Engineer: The target is PRTRC system protein C from Chloroflexota, possibly just one domain of it: MTTQEARYTRRVFKYGDKTFPDPGAEYTAEQVLQHLRQFLPELGHAKTEEKTLDDGTLEITFSKQVTRKGSL

The starting binder is a nanobody, numbered sequentially along its chain: QVQLQESGGGLVQAGGSLRLSCAASGRTSSIYLVGWFRKAPGKEREFVAAIMWYNGDTYYADSVKGRFAFSRDNAKNTVYLQMNSLKPEDTAVYYCVALAFIRSSSGPPTGILYWGQGTQVTVSS

Where does it sit?

Analyst: Across the target's strand at Lys18 and Phe20, the loop from Pro21 to Tyr27, and the helix bearing His35 and Phe39. All structures and binding changes here come from computation, not measurement.

Engineer: The first candidate changes the nanobody's Tyr59 to Arg in CDR2, with Thr110 to Lys and Gly111 to Pro in CDR3. How does it fare?

Analyst: It is a far poorer predicted binder. In the baseline, Tyr59 lies against the target's Lys18, Phe20 and Leu40, and Gly111 makes a backbone hydrogen bond to its His35. The candidate has no reliable placement, so the cause is unclear.

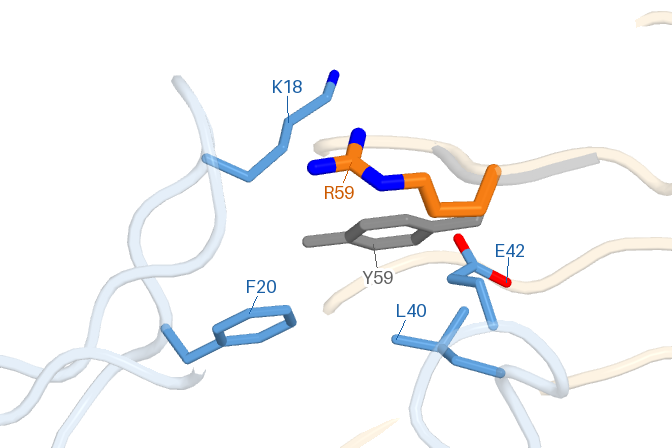
Tyr59 to Arg, overlaid on the earlier pose, with the old side chain gray, the new orange, and target Lys18, Phe20, Leu40 and Glu42 blue. The close-ups each come from a single predicted structure, whose polar contacts are dashed; the text counts only contacts that most of the models share.

Engineer: What about Gly35 to Asp in CDR1, Ala50 to Asp in CDR2 and Leu113 to Gly in CDR3?

Analyst: They are predicted to be very harmful, and no trustworthy pose emerges. All three positions border the target's Phe39. Putting charges beside that ring while removing a leucine that covers it probably spoils a hydrophobic patch.

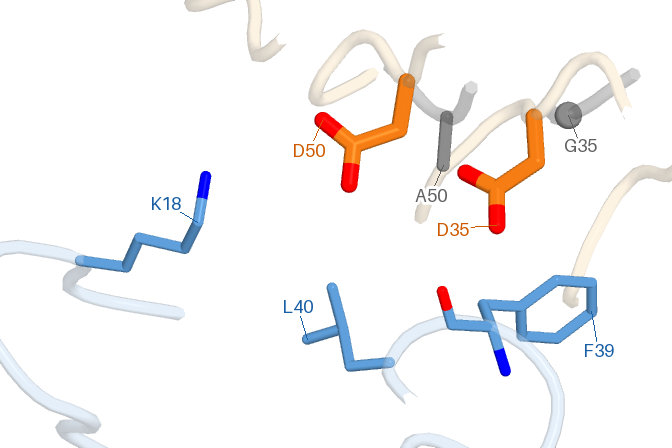
Ala50 to Asp and Gly35 to Asp, with target Lys18, Phe39 and Leu40.

Engineer: And Tyr32 to Met in CDR1, with Asn55 to His and Tyr59 to Asp in CDR2?

Analyst: That makes a poorer predicted binder. Tyr32 hydrogen-bonds to the backbone of target Pro21 and touches Pro23 and Leu36. Losing it along with the Tyr59 ring may matter, but the new pose is too uncertain to tell.

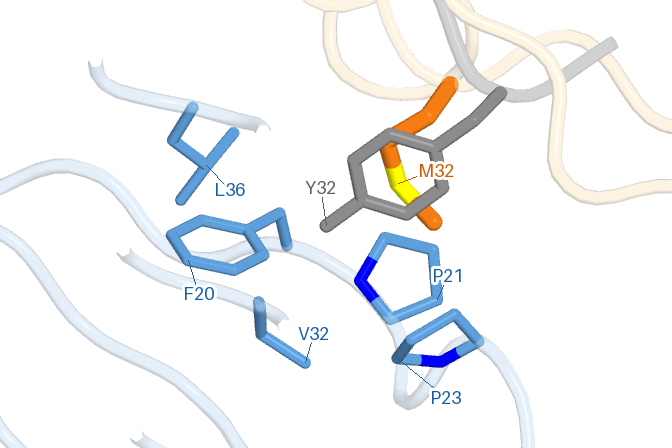
Tyr32 to Met, with target Phe20, Pro21, Pro23, Val32 and Leu36.

Engineer: Suppose Leu33 to Phe in CDR1 accompanies Thr110 to Lys and Gly111 to Pro.

Analyst: The result is a far better predicted binder and becomes the baseline. Leu33 meets only the target's Phe39, whereas Phe33 also reaches its Phe20 and Leu40. Pro111 trades glycine's hydrogen bond for packing against target His35, and Lys110 just grazes Tyr27. The larger ring plausibly fills a hydrophobic gap while proline steadies CDR3. Since both CDR3 mutations also appear in the first candidate, their value seems to depend on context.

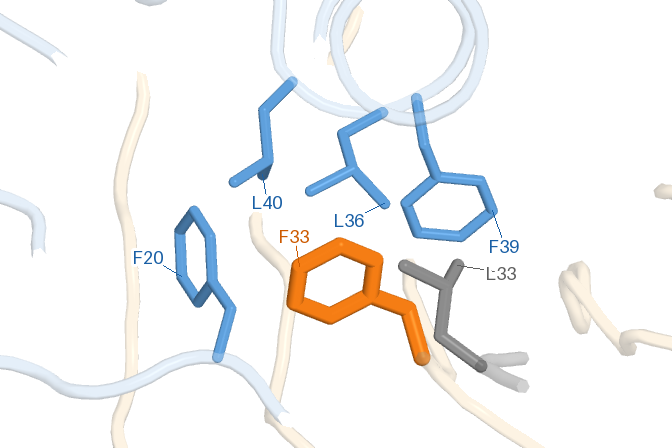
Leu33 to Phe, with target Phe20, Leu36, Phe39 and Leu40.

Engineer: On that baseline, what do Tyr54 to Arg, Asn55 to Asp and Tyr59 to Arg do in CDR2?

Analyst: Together they are predicted to be helpful, and all carry forward. Asp55 forms a salt bridge with the target's Lys18, which asparagine cannot. Arg59 leaves the target's Tyr15, Lys18 and Phe20, keeps Leu40, reaches Pro41 and pairs with Glu42. Arg54 finds no lasting partner. The pose shifts, costing the binder's Tyr32 its hydrogen bond, but the matched charges may outweigh that.

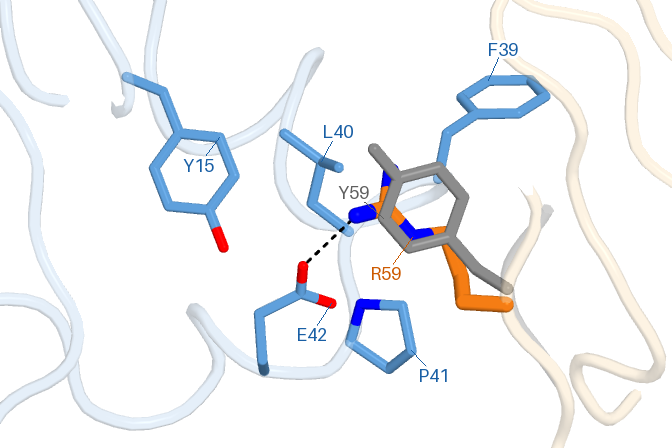
Tyr59 to Arg, with the old binder overlaid on the new pose, near target Tyr15, Leu40, Pro41 and Glu42.

Engineer: How about Tyr32 to Leu and Val34 to Phe in CDR1, plus Pro108 to Tyr in CDR3?

Analyst: The combination is predicted to be harmful. Leu32 only brushes the target's Phe20 and Pro21, where tyrosine rests firmly, and position 34 stays peripheral. Tyr108 keeps proline's contacts with target Pro23 and Gly24 and adds Tyr8, apparently without compensating.

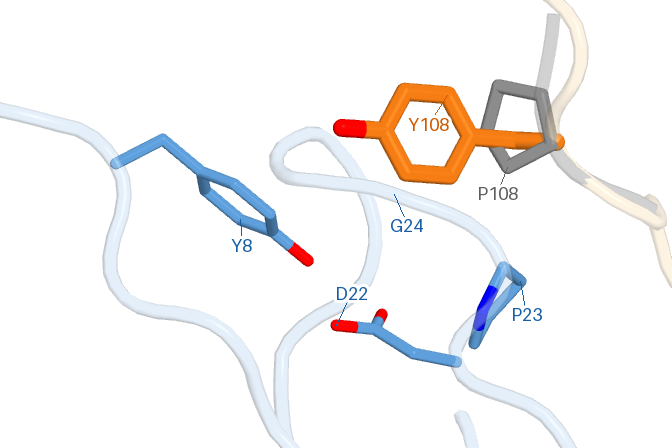
Pro108 to Tyr, with target Tyr8, Asp22, Pro23 and Gly24.

Engineer: Take Gly35 to Ile, with Leu99 to Pro and Pro111 to Ser in CDR3.

Analyst: A much poorer predicted binder results, with no dependable pose. In the baseline, Leu99 touches the target's His35 and Phe39, and Pro111 its Pro23, Tyr27 and His35. Changing both may undo the packing and distort CDR3.

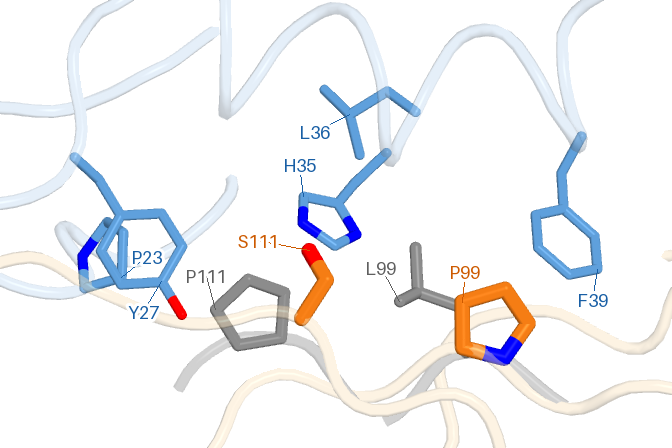
Pro111 to Ser and Leu99 to Pro, overlaid on the earlier pose, with target Pro23, Tyr27, His35 and Phe39.

Engineer: What happens with Ala50 to Thr, Pro111 to Asn and Leu113 to Met?

Analyst: They are predicted to be strongly harmful. Thr50 adds a hydrogen bond to the backbone of target Phe39, and Met113 extends to Gln38. But Asn111 holds none of proline's contacts, and the binder's Pro108 and Pro109 lose their baseline partners, suggesting that CDR3 rearranges.

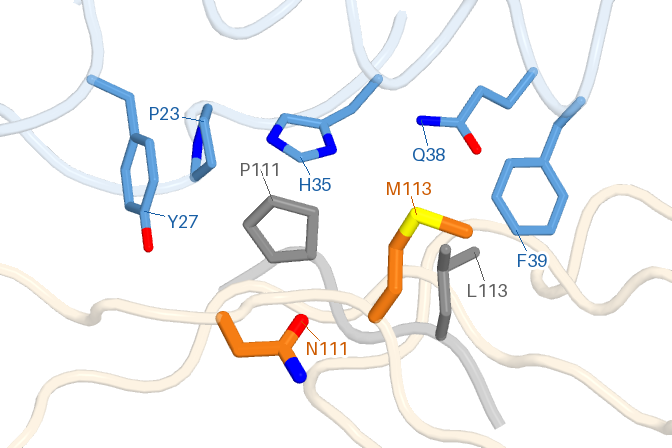
Leu113 to Met and Pro111 to Asn, with target Pro23, Tyr27, His35, Gln38 and Phe39.

Engineer: And Ile112 to Thr alone, in CDR3?

Analyst: It is predicted to be harmless, with no real gain, so Ile112 stays. Neither side chain consistently touches the target, which probably explains the tolerance.

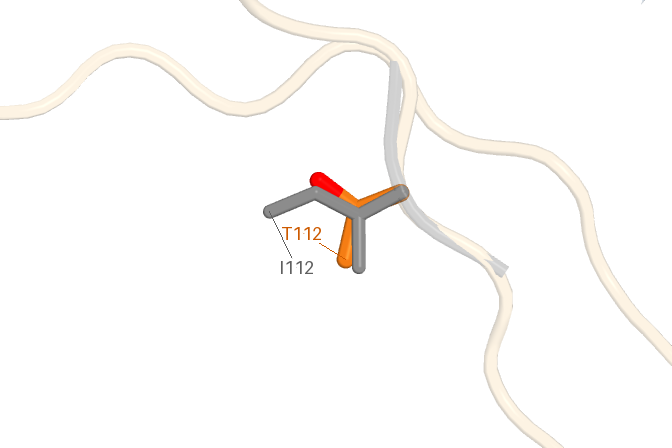
Ile112 to Thr, with no target residue close enough to draw.

Engineer: What comes of Tyr32 to Leu, Leu99 to Phe and Pro111 to Ala?

Analyst: This candidate is a far poorer predicted binder. Leu32 loses the target's Phe20, while Phe99 keeps leucine's partners. Ala111 still touches target Tyr27 and His35 and gains a backbone hydrogen bond to Tyr27, but both it and the binder's Pro108 let go of target Pro23. A new hydrogen bond seems not to replace that packing.

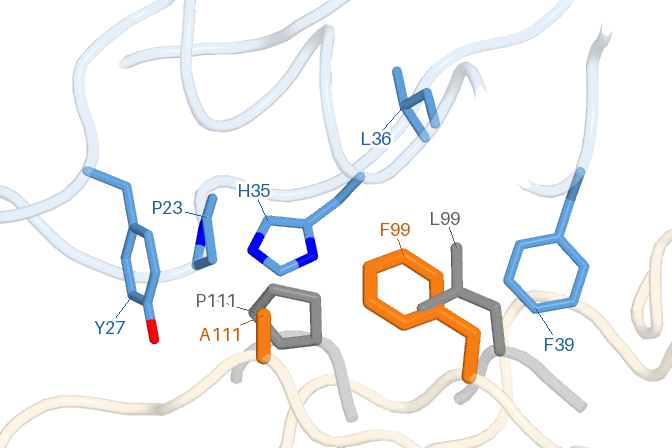
Pro111 to Ala and Leu99 to Phe, with target Pro23, Tyr27, His35 and Phe39.

Engineer: Consider Phe33 to Arg, Asp55 to Asn and, in CDR3, Pro109 to Gly.

Analyst: That set is predicted to be very harmful, and the binder cannot be placed with confidence. It puts a charge where Phe33 meets the target's Phe20, Phe39 and Leu40, neutralizes a partner of its Lys18, and removes a ring resting on its Pro21. Any of these could contribute.

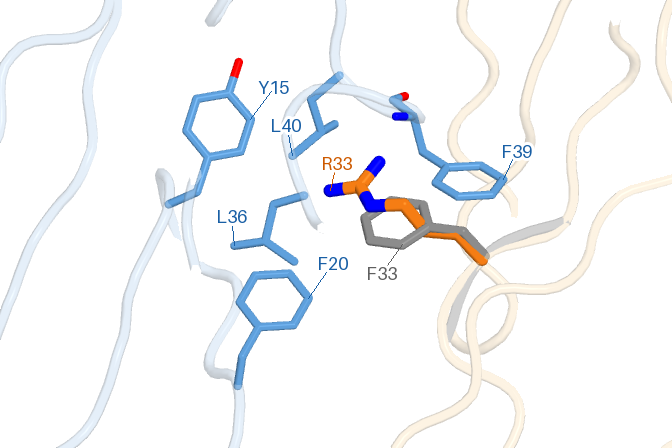
Phe33 to Arg, overlaid on the earlier pose, with target Phe20, Leu36, Phe39 and Leu40.

Engineer: What does Met52 to Asp do by itself in CDR2?

Analyst: It gives a better predicted binder, which becomes the baseline. Methionine merely lies against the target's Lys18, while aspartate forms a salt bridge with it. The binder's Arg54 also gains a hydrogen bond to the backbone of target Thr19. The charge pairing likely explains the gain, even though the binder's positive Arg59 now sits near that lysine.

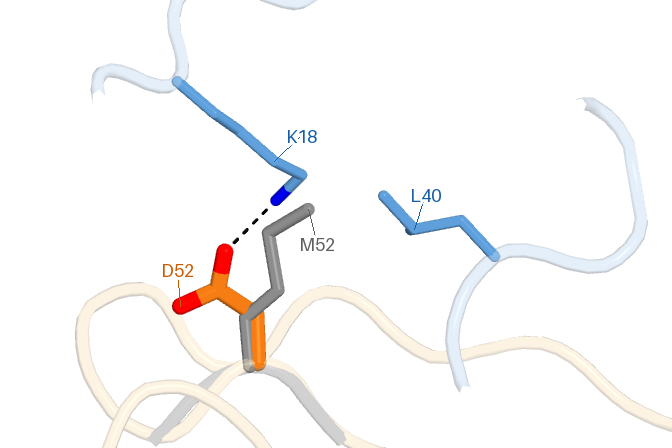
Met52 to Asp, with target Lys18 and Leu40.

Engineer: How do Val97 to Tyr, Ala98 to Pro and Pro108 to Asp fare in CDR3?

Analyst: They are predicted to be highly harmful. Tyr97 still meets the target's Phe39 and position 98 remains marginal, but Asp108 abandons target Pro23 and Gly24. The binder's Lys110 and Leu113 lose packing too, so the loop as a whole may be disturbed.

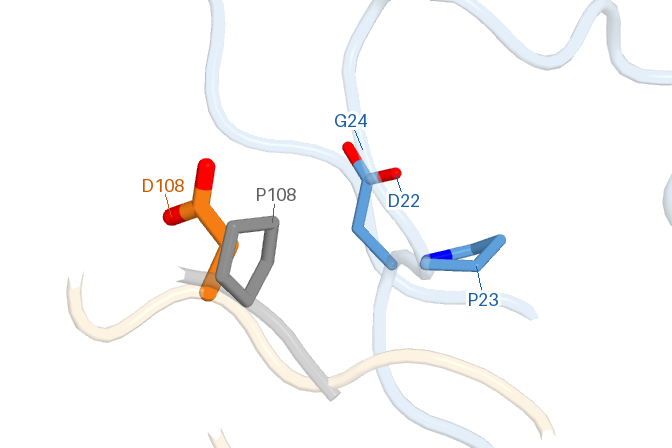
Pro108 to Asp, with target Asp22, Pro23 and Gly24.

Engineer: And Pro111 to Glu alone?

Analyst: That one mutation makes a far poorer predicted binder. Proline nestles against the target's Pro23, Tyr27 and His35, whereas glutamate only skims Tyr27. The binder's Pro108 and Pro109 lose their contacts as well. I infer that the ring both fills this spot and shapes the loop, consistent with the serine, asparagine and alanine candidates.

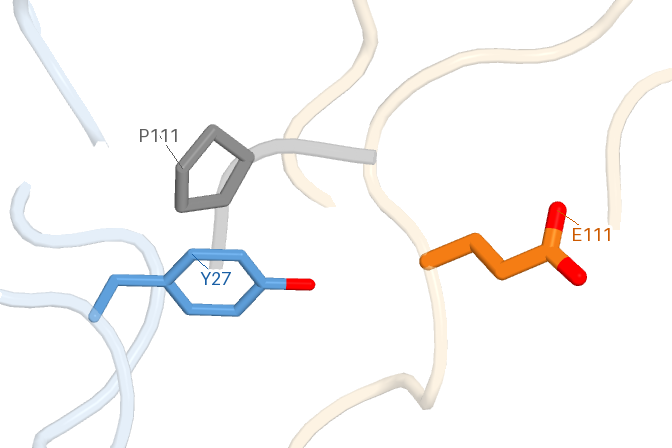
Pro111 to Glu, with the old binder overlaid on the new pose, beside target Tyr27.

Engineer: What about Tyr32 to His, Leu99 to His and Leu113 to Phe?

Analyst: The trio is predicted to be very harmful. His99 adds the target's Leu36 and Phe113 adds its His35 and Gln38, but His32 loses its Phe20, and the binder's Ala50 parts from target Phe39. Polar histidine and extra bulk may fit poorly around that ring despite the added contacts.

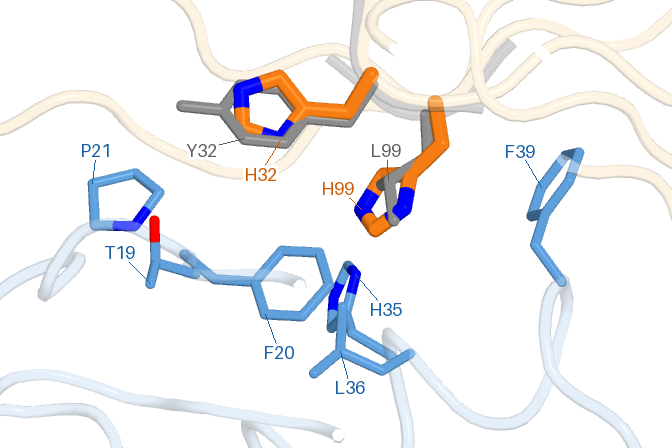
Leu99 to His and Tyr32 to His, with target Phe20, Pro21, His35, Leu36 and Phe39.

Engineer: Suppose we take Ala50 to Tyr, Ala98 to Tyr and Leu99 to Thr.

Analyst: We get a much poorer predicted binder, lacking a credible pose. Both alanines lie near the target's Phe39, so tyrosines may crowd it, while threonine offers less hydrophobic cover than Leu99.

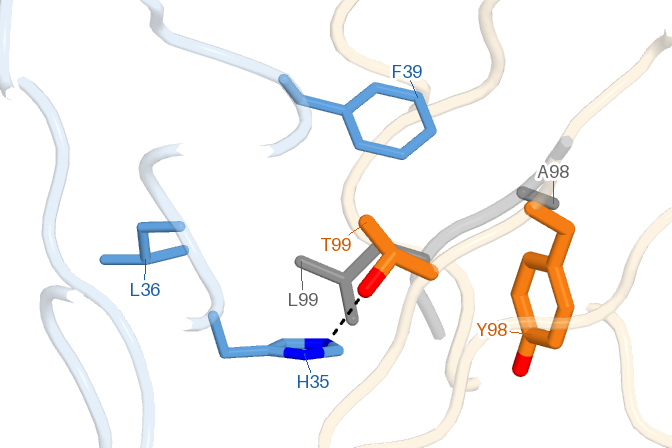
Leu99 to Thr and Ala98 to Tyr, with target His35, Leu36 and Phe39.

Engineer: And Tyr32 to Asn, with Phe101 to Tyr and Pro109 to Gly in CDR3?

Analyst: These are predicted to be severely harmful. In the baseline all three touch the target's Pro21, and Tyr32 and Phe101 also meet its Phe20. Tyr101 keeps only Pro21, while Asn32 and Gly109 hardly reach the target. Thinner nonpolar cover is the likely cost.

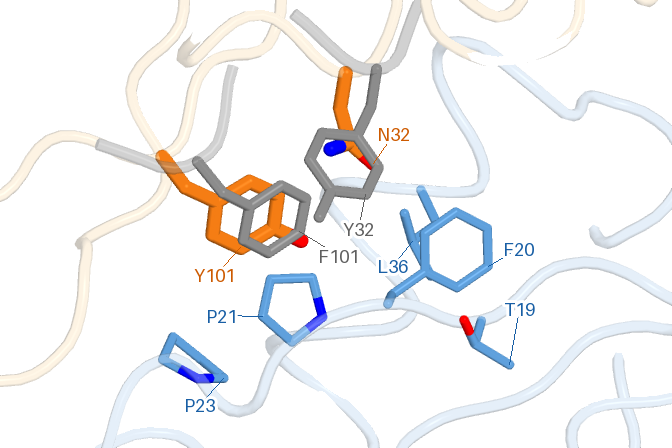
Phe101 to Tyr and Tyr32 to Asn, with target Phe20, Pro21 and Pro23.

Engineer: What does Arg59 to Lys do?

Analyst: It is predicted to be harmless but no improvement, so arginine stays. Lysine keeps the packing against the target's Leu40 and Pro41 and the salt bridge with its Glu42, suggesting either long, positive side chain serves.

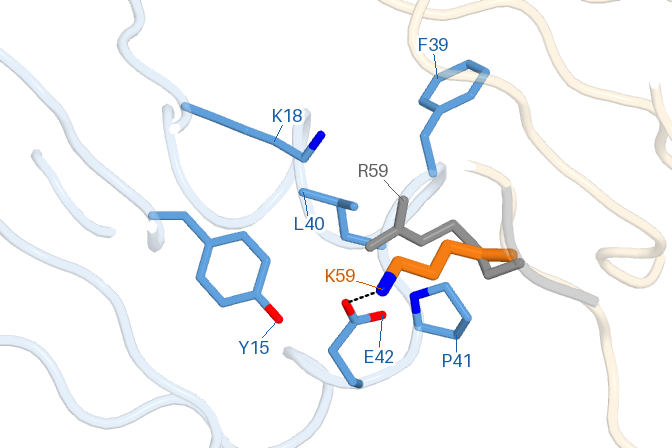
Arg59 to Lys, with target Lys18, Leu40, Pro41 and Glu42.

Engineer: Which design is best overall?

Analyst: The Met52 to Asp candidate, which also carries Phe33, Arg54, Asp55, Arg59, Lys110 and Pro111. It is a far better predicted binder than the start, with a confidently modelled interface: QVQLQESGGGLVQAGGSLRLSCAASGRTSSIYFVGWFRKAPGKEREFVAAIDWRDGDTRYADSVKGRFAFSRDNAKNTVYLQMNSLKPEDTAVYYCVALAFIRSSSGPPKPILYWGQGTQVTVSS

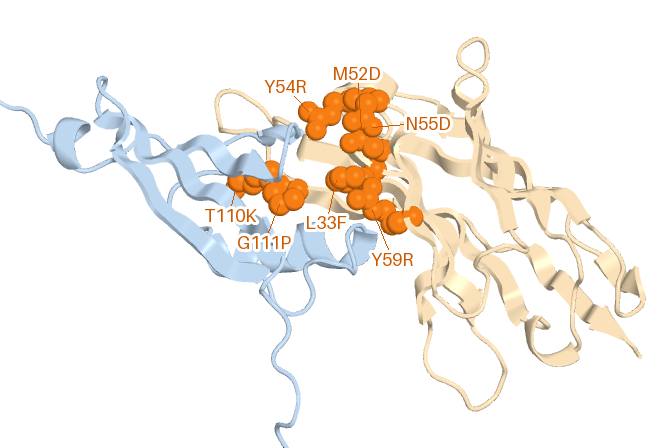
The final complex, target pale blue and binder pale orange, with side chains that differ from the start as orange spheres.

Engineer: So what does this target want from a binder?

Analyst: The predictions favor a hydrophobic center with matched charges around it. The target's Phe39 is enclosed by the binder's Phe33, Phe37, Phe47, Ala50, Val97, Leu99 and Leu113. Aromatic rings at binder positions 32 and 101 cover the target's Phe20 and Pro21. Prolines at binder positions 108, 109 and 111 follow the target's loop, with the evidence clearest for Pro111.

At the rim, the predictions favor acidic residues at binder positions 52, 55 and 57 facing target Lys18, and arginine or lysine at 59 facing target Glu42. The binder's Lys110 also pairs with target Glu26. They disfavor replacing Pro111 and, judging only from combined mutations, adding charge or crowding around the target's Phe39 or thinning the cover over its Phe20 and Pro21.